# Helix by Helix: A Designed Minibinder on an S4 Domain Protein

The target is the RNA-binding S4 domain-containing protein from Saprospiraceae bacterium.

Target sequence: MTSNKLRIDKWLWCVRIFKSRSIAAEYCRKGRVQCGDQELKPSSQIENGMVITVRKDSIRYSYRICSLPAQRLSATLAKDCFENLTPQEELNRLHEKQTSHFYRSDGIRPTKKERRELEEFLEDF

Starting binder: SKELERLYEKFSGALLFIVKIVERHQPSPNIHREARELLDEYLRKGRGFVDEMEDSDMSEEERVDAVKQQFRFYINEFLEELMEIVRKYSQ

Here is the predicted structure of the unmutated complex.
Amino acid sequence: MTSNKLRIDKWLWCVRIFKSRSIAAEYCRKGRVQCGDQELKPSSQIENGMVITVRKDSIRYSYRICSLPAQRLSATLAKDCFENLTPQEELNRLHEKQTSHFYRSDGIRPTKKERRELEEFLEDF
Amino acid sequence: SKELERLYEKFSGALLFIVKIVERHQPSPNIHREARELLDEYLRKGRGFVDEMEDSDMSEEERVDAVKQQFRFYINEFLEELMEIVRKYSQ
């Protein structure tokens, strides 16, 4: 073995943080995956002990990297590859509806009926 | 499967409904055109993911969970991109 490093986009996919490597790479390109203040490119190399943040669903998740698998793992095995360091206050925000920012911004204000109908579409997600 | 198709119908209905809300509040033909292009892109992505899950060797429960998570991701990305379109033509 010549390296104990792995691309961040592959790691995110291997440990099941994202359902596809393509989505993981897209999040990196959008600046949503960081180590400290540094945005990670899809090709950025990571190693054990690094702490990364991933911004998704309006939550800033924090993970310490614990192992670097060569292939995508089962959910059970994936949990052993990182330690979830996300502060509880960030986790509390997970309970907000996904569309709350849509309702409040950019001059778009759905009616009460529209909000109810949209929420019915979204209840499974 | 029936459940995966039901999820796709709810996903596509949500995206279409969001576009219609935007179209009602924003008169710009450029916003309407780009919103509809974005809708078509995400409908294709959603259909493709459902097809991928139908062909997988996962259990039905695992497929349903995967589709729910993926569609949640797609809806969030769709909303961000749609609002960028609105801001682009609103100054």

Every structure and every effect on binding described here was computed with a structure prediction model, and none was measured.

## Helix 1 and the loop that follows it

The first step was His25Asn, near the end of the binder's helix 1. Under this mutation, predicted affinity for the target held steady. The template, meaning the best design so far and here the starting one, had no reliably placed complex with the target, and neither did the variant. No contacts could therefore be compared, and the template kept His25.

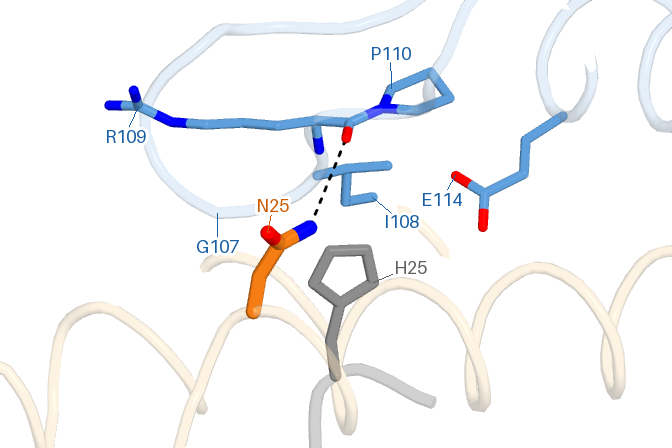
His25Asn in close-up, with the old side chain in gray, the new one in orange and target residues Gly107, Ile108, Arg109, Pro110 and Glu114 in blue. Here and below, any dashes link polar atoms that lie close in one sampled model; the discussion ignores those that don't recur across predictions.

The next step paired Phe17Met, in the middle of helix 1, with Arg72Met in helix 3. Predicted affinity following the pair, with the template as reference, was maintained. Both mutations put a flexible, uncharged side chain in place of the original, but the model still could not settle on a binding mode, so the contacts explain nothing here. The template stayed as it was.

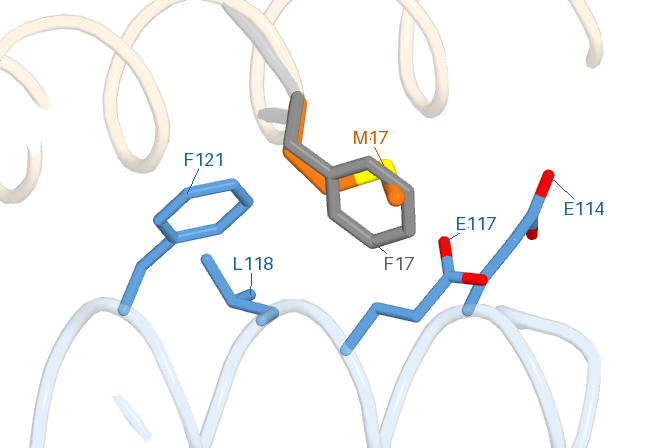
Phe17Met, with the earlier binder laid onto the variant's pose, beside target residues Glu114, Glu117, Leu118 and Phe121.

Phe17Leu then came together with Gln26Phe, the latter in the loop after helix 1. Taken together, the two were predicted to give tighter binding than the template, a plain improvement. The model now placed the complex with confidence. Leu17 nestled against the target's Glu117, Leu118 and Phe121, while Phe26 lay against the target's Ile108. Both new side chains are nonpolar and met largely nonpolar surface, which probably helped, but the step cannot say which mattered more. The double variant became the template.

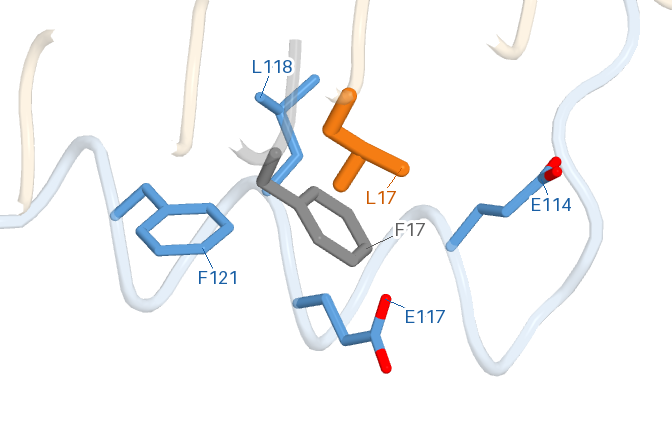
Phe17Leu beside target residues Glu114, Glu117, Leu118 and Phe121.

## Helix 1 beside the target's acidic helix

This step combined Arg24Phe in helix 1 with Leu79Phe in helix 3. From what the model said, the pair likely diminished binding, and by a large margin. In the template, Arg24 formed a salt bridge with the target's Glu114, and Leu79 rested on the target's Phe102. The variant had no dependable pose. Phenylalanine cannot replace arginine's charge, a likely part of the loss, though the share due to Leu79Phe is unknown. The template was retained.

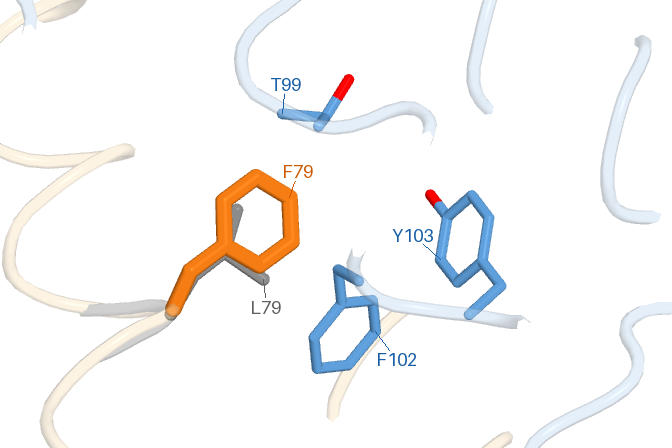
Leu79Phe, with the variant laid onto the earlier design's pose, beside target residues Thr99, Phe102 and Tyr103.

Phe11Ile and Arg24Thr, both in helix 1, followed. Under this pair, predicted affinity for the target went down, plainly but not drastically. Ile11 still touched the target's Phe125, as Phe11 had. Thr24 made no lasting contact, so the salt bridge with the target's Glu114 was gone. Threonine is uncharged, and that lost pairing is a reasonable suspect, although the smaller, non-aromatic Ile11 may have contributed. The template did not change.

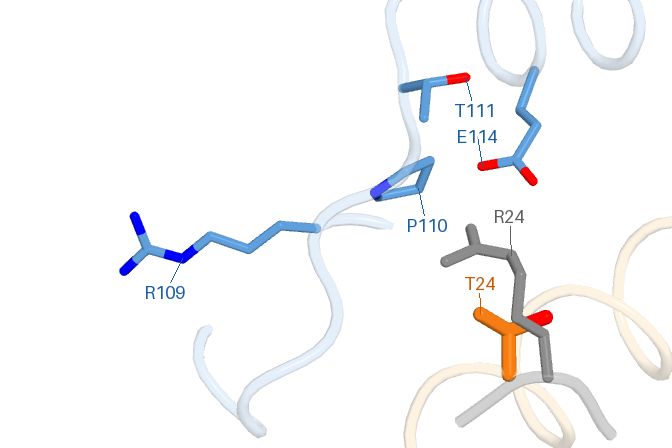
Arg24Thr beside target residues Arg109, Pro110, Thr111 and Glu114.

His25Asn now returned, this time on a template with a defined pose. Predicted affinity following the mutation, with that template as reference, was maintained. His25 had lain against the target's Ile108 and Arg109, and its side chain had hydrogen-bonded to the backbone of Arg109. Asn25 kept that hydrogen bond and touched the target's Gly107 instead. Nearby, Arg24 gained a hydrogen bond to the backbone of Arg109, and Phe26 reached Gly107. Both residues are polar and can hydrogen-bond, which may be why the swap was tolerated. His25 stayed in the template.

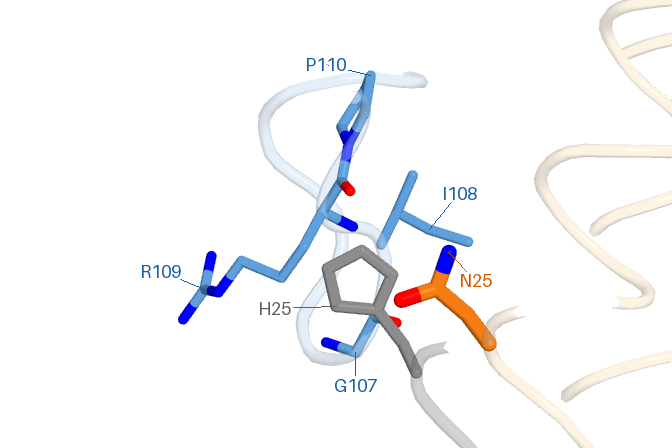
His25Asn beside target residues Gly107, Ile108, Arg109 and Pro110.

## Helix 3 across the target's first helix and C-terminus

Lys68Phe changed a residue in the first part of helix 3. Taken alone, this variant was predicted to bind the target far less tightly than the template. Lys68 had made only marginal contact with the target's Asp124 and Phe125, and the variant lost its reliable pose altogether. Removing a positive charge near Asp124 may have hurt, but so slight a contact does not account for so large a drop. The template kept Lys68.

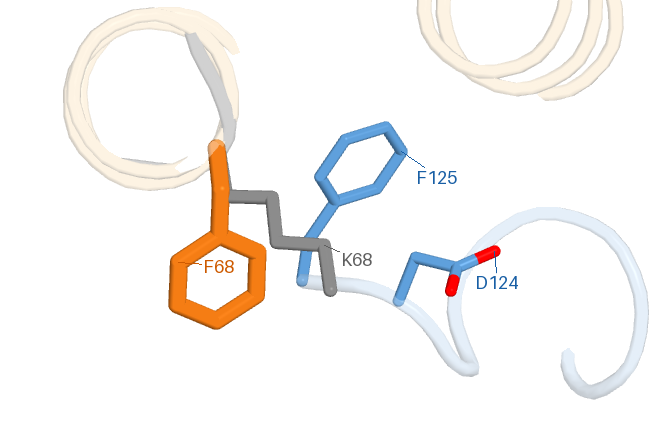
Lys68Phe, with the variant laid onto the earlier design's pose, beside target residues Asp124 and Phe125.

Gln70Met lay a little further along helix 3. From what the model said, it likely enhanced binding, and strongly. Gln70 had rested on the target's Ile23; Met70 covered both Ile23 and the target's Glu26. Elsewhere, Glu52 gained a hydrogen bond to the target's Ser22, Gln69 came to lie against Phe18, and Phe73 reached Lys30. Methionine is less polar than glutamine and so probably better suited to sit on isoleucine. The variant became the new template.

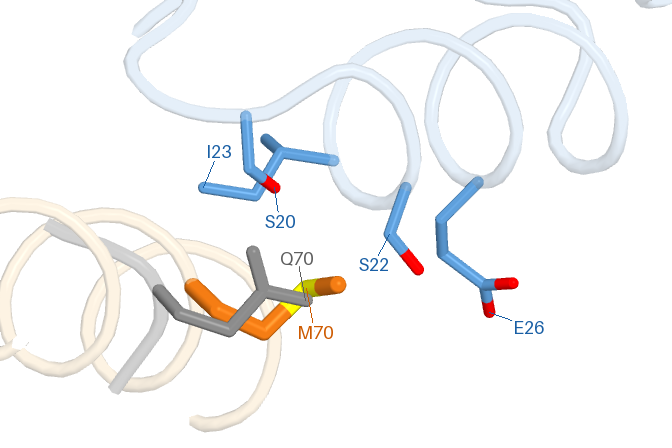
Gln70Met beside target residues Ser20, Ser22, Ile23 and Glu26.

The neighboring position was changed by Gln69Glu. Under this mutation, predicted affinity for the target held steady. Glu69 kept Gln69's contacts with the target's Phe18, Lys19 and Ile23, along with its hydrogen bond to the backbone of Lys19, and added a salt bridge with Lys56. Around it, Phe49 shifted from Ile23 to Ser22, Met70 also touched Ser22, and Phe73 let go of Arg32. The new charge pairing may have been offset by these shifts. The template kept Gln69.

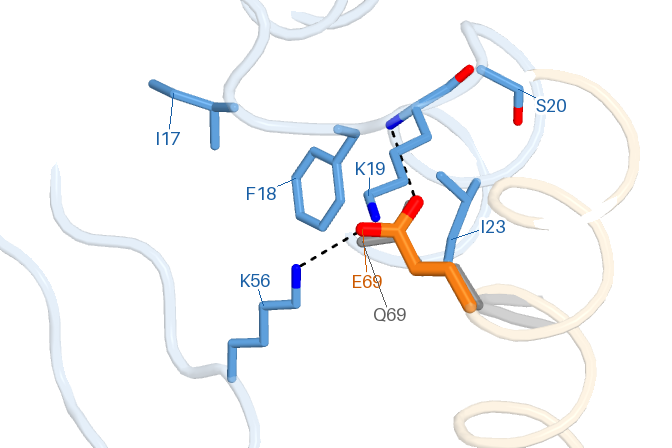
Gln69Glu beside target residues Ile17, Phe18, Lys19, Ser20, Ile23 and Lys56.

## The far end of helix 3

Met83Leu fell toward the end of helix 3. Predicted affinity following it, with the template as reference, was maintained. Met83 had lain against the target's Phe102, Asp106 and Ile108; Leu83 held on to Phe102 and touched Ser105 instead of the other two. Both side chains are nonpolar, so either could plausibly cover the aromatic Phe102. Met83 remained in the template.

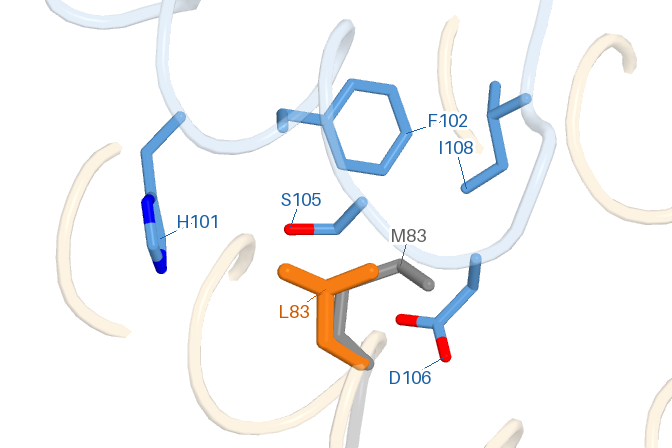
Met83Leu beside target residues His101, Phe102, Ser105, Asp106 and Ile108.

Glu77Ala altered a charged residue in the same helix. Taken alone, this variant was predicted to bind the target as tightly as the template. Glu77 had formed a salt bridge with the target's Arg32, and Ala77 made no lasting contact. Meanwhile, the binder's Tyr42 gained a hydrogen bond to the target's Lys30. The template's Glu80 also paired with Arg32, which may have made the Glu77 salt bridge dispensable. The template was unchanged.

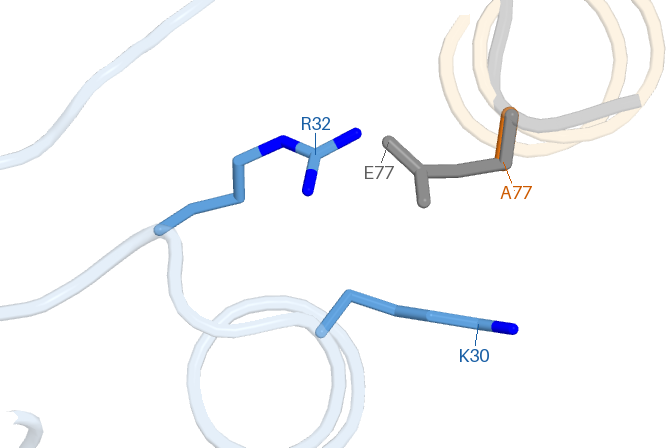
Glu77Ala beside target residues Lys30 and Arg32.

## Helices 1 and 3 together

This step joined Arg24Lys in helix 1 to Phe71Met in helix 3. From what the model said, the pair likely had no effect on binding. Lys24 kept the salt bridge with the target's Glu114, and Met71 still lay against the target's Phe125, while Phe26 additionally touched Gly107. Charge was preserved at one position and nonpolar character at the other, a likely reason for the even result. The template stayed the same.

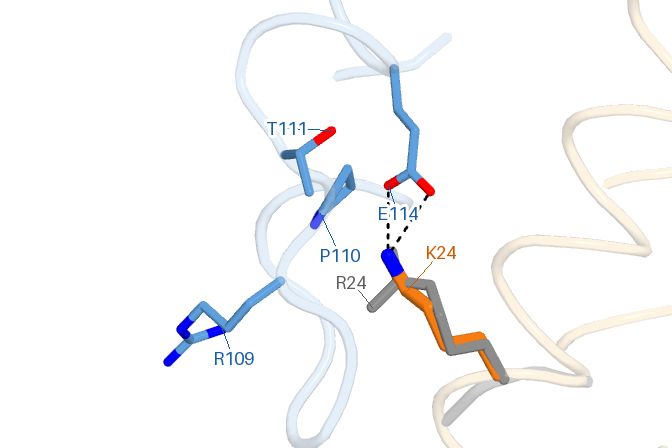
Arg24Lys beside target residues Arg109, Pro110, Thr111 and Glu114.

Ile18Met in helix 1 was then combined with Gln69Glu in helix 3. Under this pair, predicted affinity for the target held steady. Met18 covered the target's Phe102 and Leu118 just as Ile18 had, one nonpolar side chain standing in for another. Glu69 again added its salt bridge with Lys56. Phe49 moved from Ile23 to Ser20 and Ser22, Met70 also met Ser22, Lys45 lost its salt bridge with the target's Glu26, and Phe73 lost Arg32. Neither mutation was carried forward.

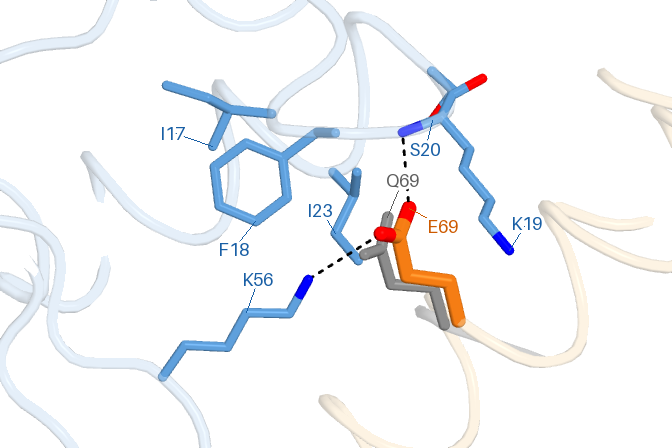
Gln69Glu, from the pair with Ile18Met, beside target residues Ile17, Phe18, Lys19, Ser20, Ile23 and Lys56.

## Helices 2 and 3 around the target's first helix

Glu52Arg in helix 2 accompanied Phe73Asn in helix 3. Predicted affinity following the pair, with the template as reference, decreased sharply. Glu52 had hydrogen-bonded to the target's Ser22, and Phe73 had spread over Glu26, Tyr27, Lys30 and Arg32; neither replacement made a steady contact. The salt bridge between Lys45 and the target's Glu26 also disappeared, as did Phe49's contact with Ile23. Asparagine is small and polar, so it probably could not replace the broad aromatic surface, but Glu52Arg may share the blame. The template was kept.

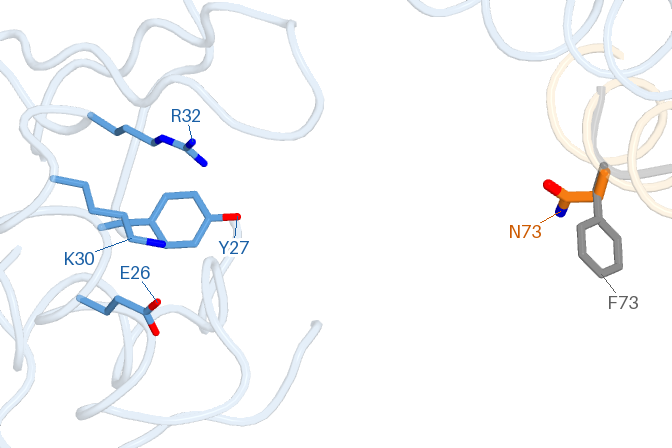
Phe73Asn beside target residues Glu26, Tyr27, Lys30 and Arg32.

Gln69Glu next appeared with Phe73Leu, both in helix 3. Taken together, they were predicted to bind the target far less tightly than the template. Leu73 kept only Tyr27 from Phe73's set of partners. Glu69 held the backbone of Lys19 but lost Phe18, and no salt bridge with Lys56 formed. Glu77 gained a hydrogen bond to Tyr27 and a salt bridge with Lys30, while Asp65, Arg72 and Asn76 each lost a contact with the target. Since Gln69Glu alone had been neutral, Phe73Leu was the likelier cause; leucine is smaller and not aromatic. The template did not change.

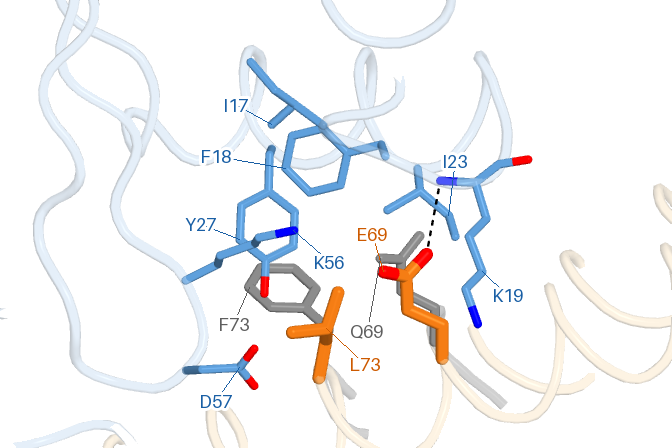
Gln69Glu and Phe73Leu beside target residues Ile17, Phe18, Lys19, Ile23, Tyr27, Lys56 and Asp57.

Phe26Pro, in the loop after helix 1, was paired with Met70Phe in helix 3. From what the model said, the two likely diminished binding, again by a large margin. Pro26 lost the target's Ile108, and Phe70 kept Ile23 but not Glu26. His25 lost its contacts with Arg109, and Asn76 its hydrogen bond to Gln98. New contacts from Tyr74 to Glu26 and from Val86 to Ile108 evidently did not compensate. Proline offers less nonpolar surface than phenylalanine, a possible factor, but the two effects cannot be separated. The template stood.

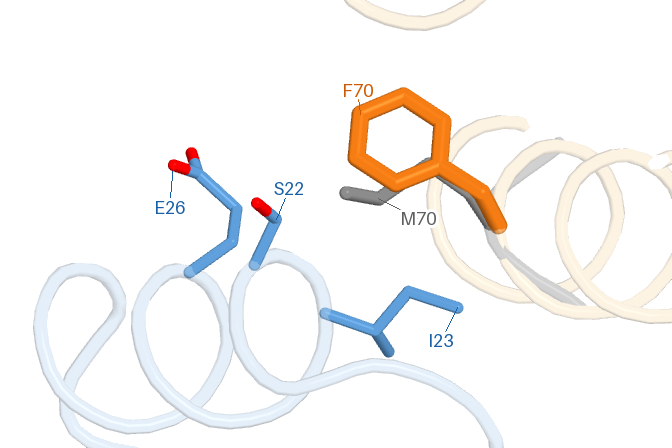
Met70Phe beside target residues Ser22, Ile23 and Glu26.

## The best design and what the target wants

The best design overall was the template set by Gln70Met, which also carried Phe17Leu and Gln26Phe. It was predicted to bind far better than the starting design.

Final binder: SKELERLYEKFSGALLLIVKIVERHFPSPNIHREARELLDEYLRKGRGFVDEMEDSDMSEEERVDAVKQMFRFYINEFLEELMEIVRKYSQ

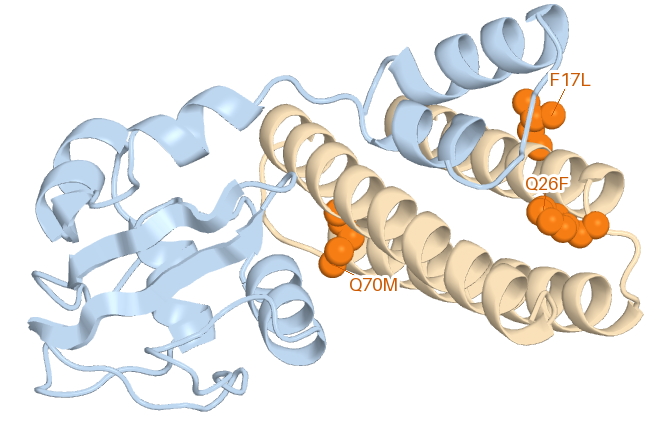
The whole final complex, with the target in pale blue, the binder in pale orange and the side chains that differ from the start as orange spheres.

The predictions favored nonpolar side chains where the binder met the target's nonpolar patches. Met70, on Ile23, had the clearest support, because it was changed alone. Leu17, near Leu118 and Phe121, and Phe26, on Ile108, arrived together, so their separate worth remained open. At position 73 they favored a large aromatic side chain across Glu26, Tyr27, Lys30 and Arg32: leucine was the likely cause of one large loss, and asparagine was part of another.

At position 24, they favored a positive charge facing Glu114. Lysine served as well as arginine, while threonine and phenylalanine appeared only in weaker pairs. Lys68 was also best left alone, for reasons the contacts did not reveal.

Other positions were more forgiving: His or Asn at 25, Gln or Glu at 69, Glu or Ala at 77, and Met or Leu at 83. Ile or Met at 18 and Phe or Met at 71 also looked interchangeable, though only in paired steps. What the predictions advised against was giving up the charge at 24 or the aromatic surface at 73, and, more tentatively, putting proline at 26.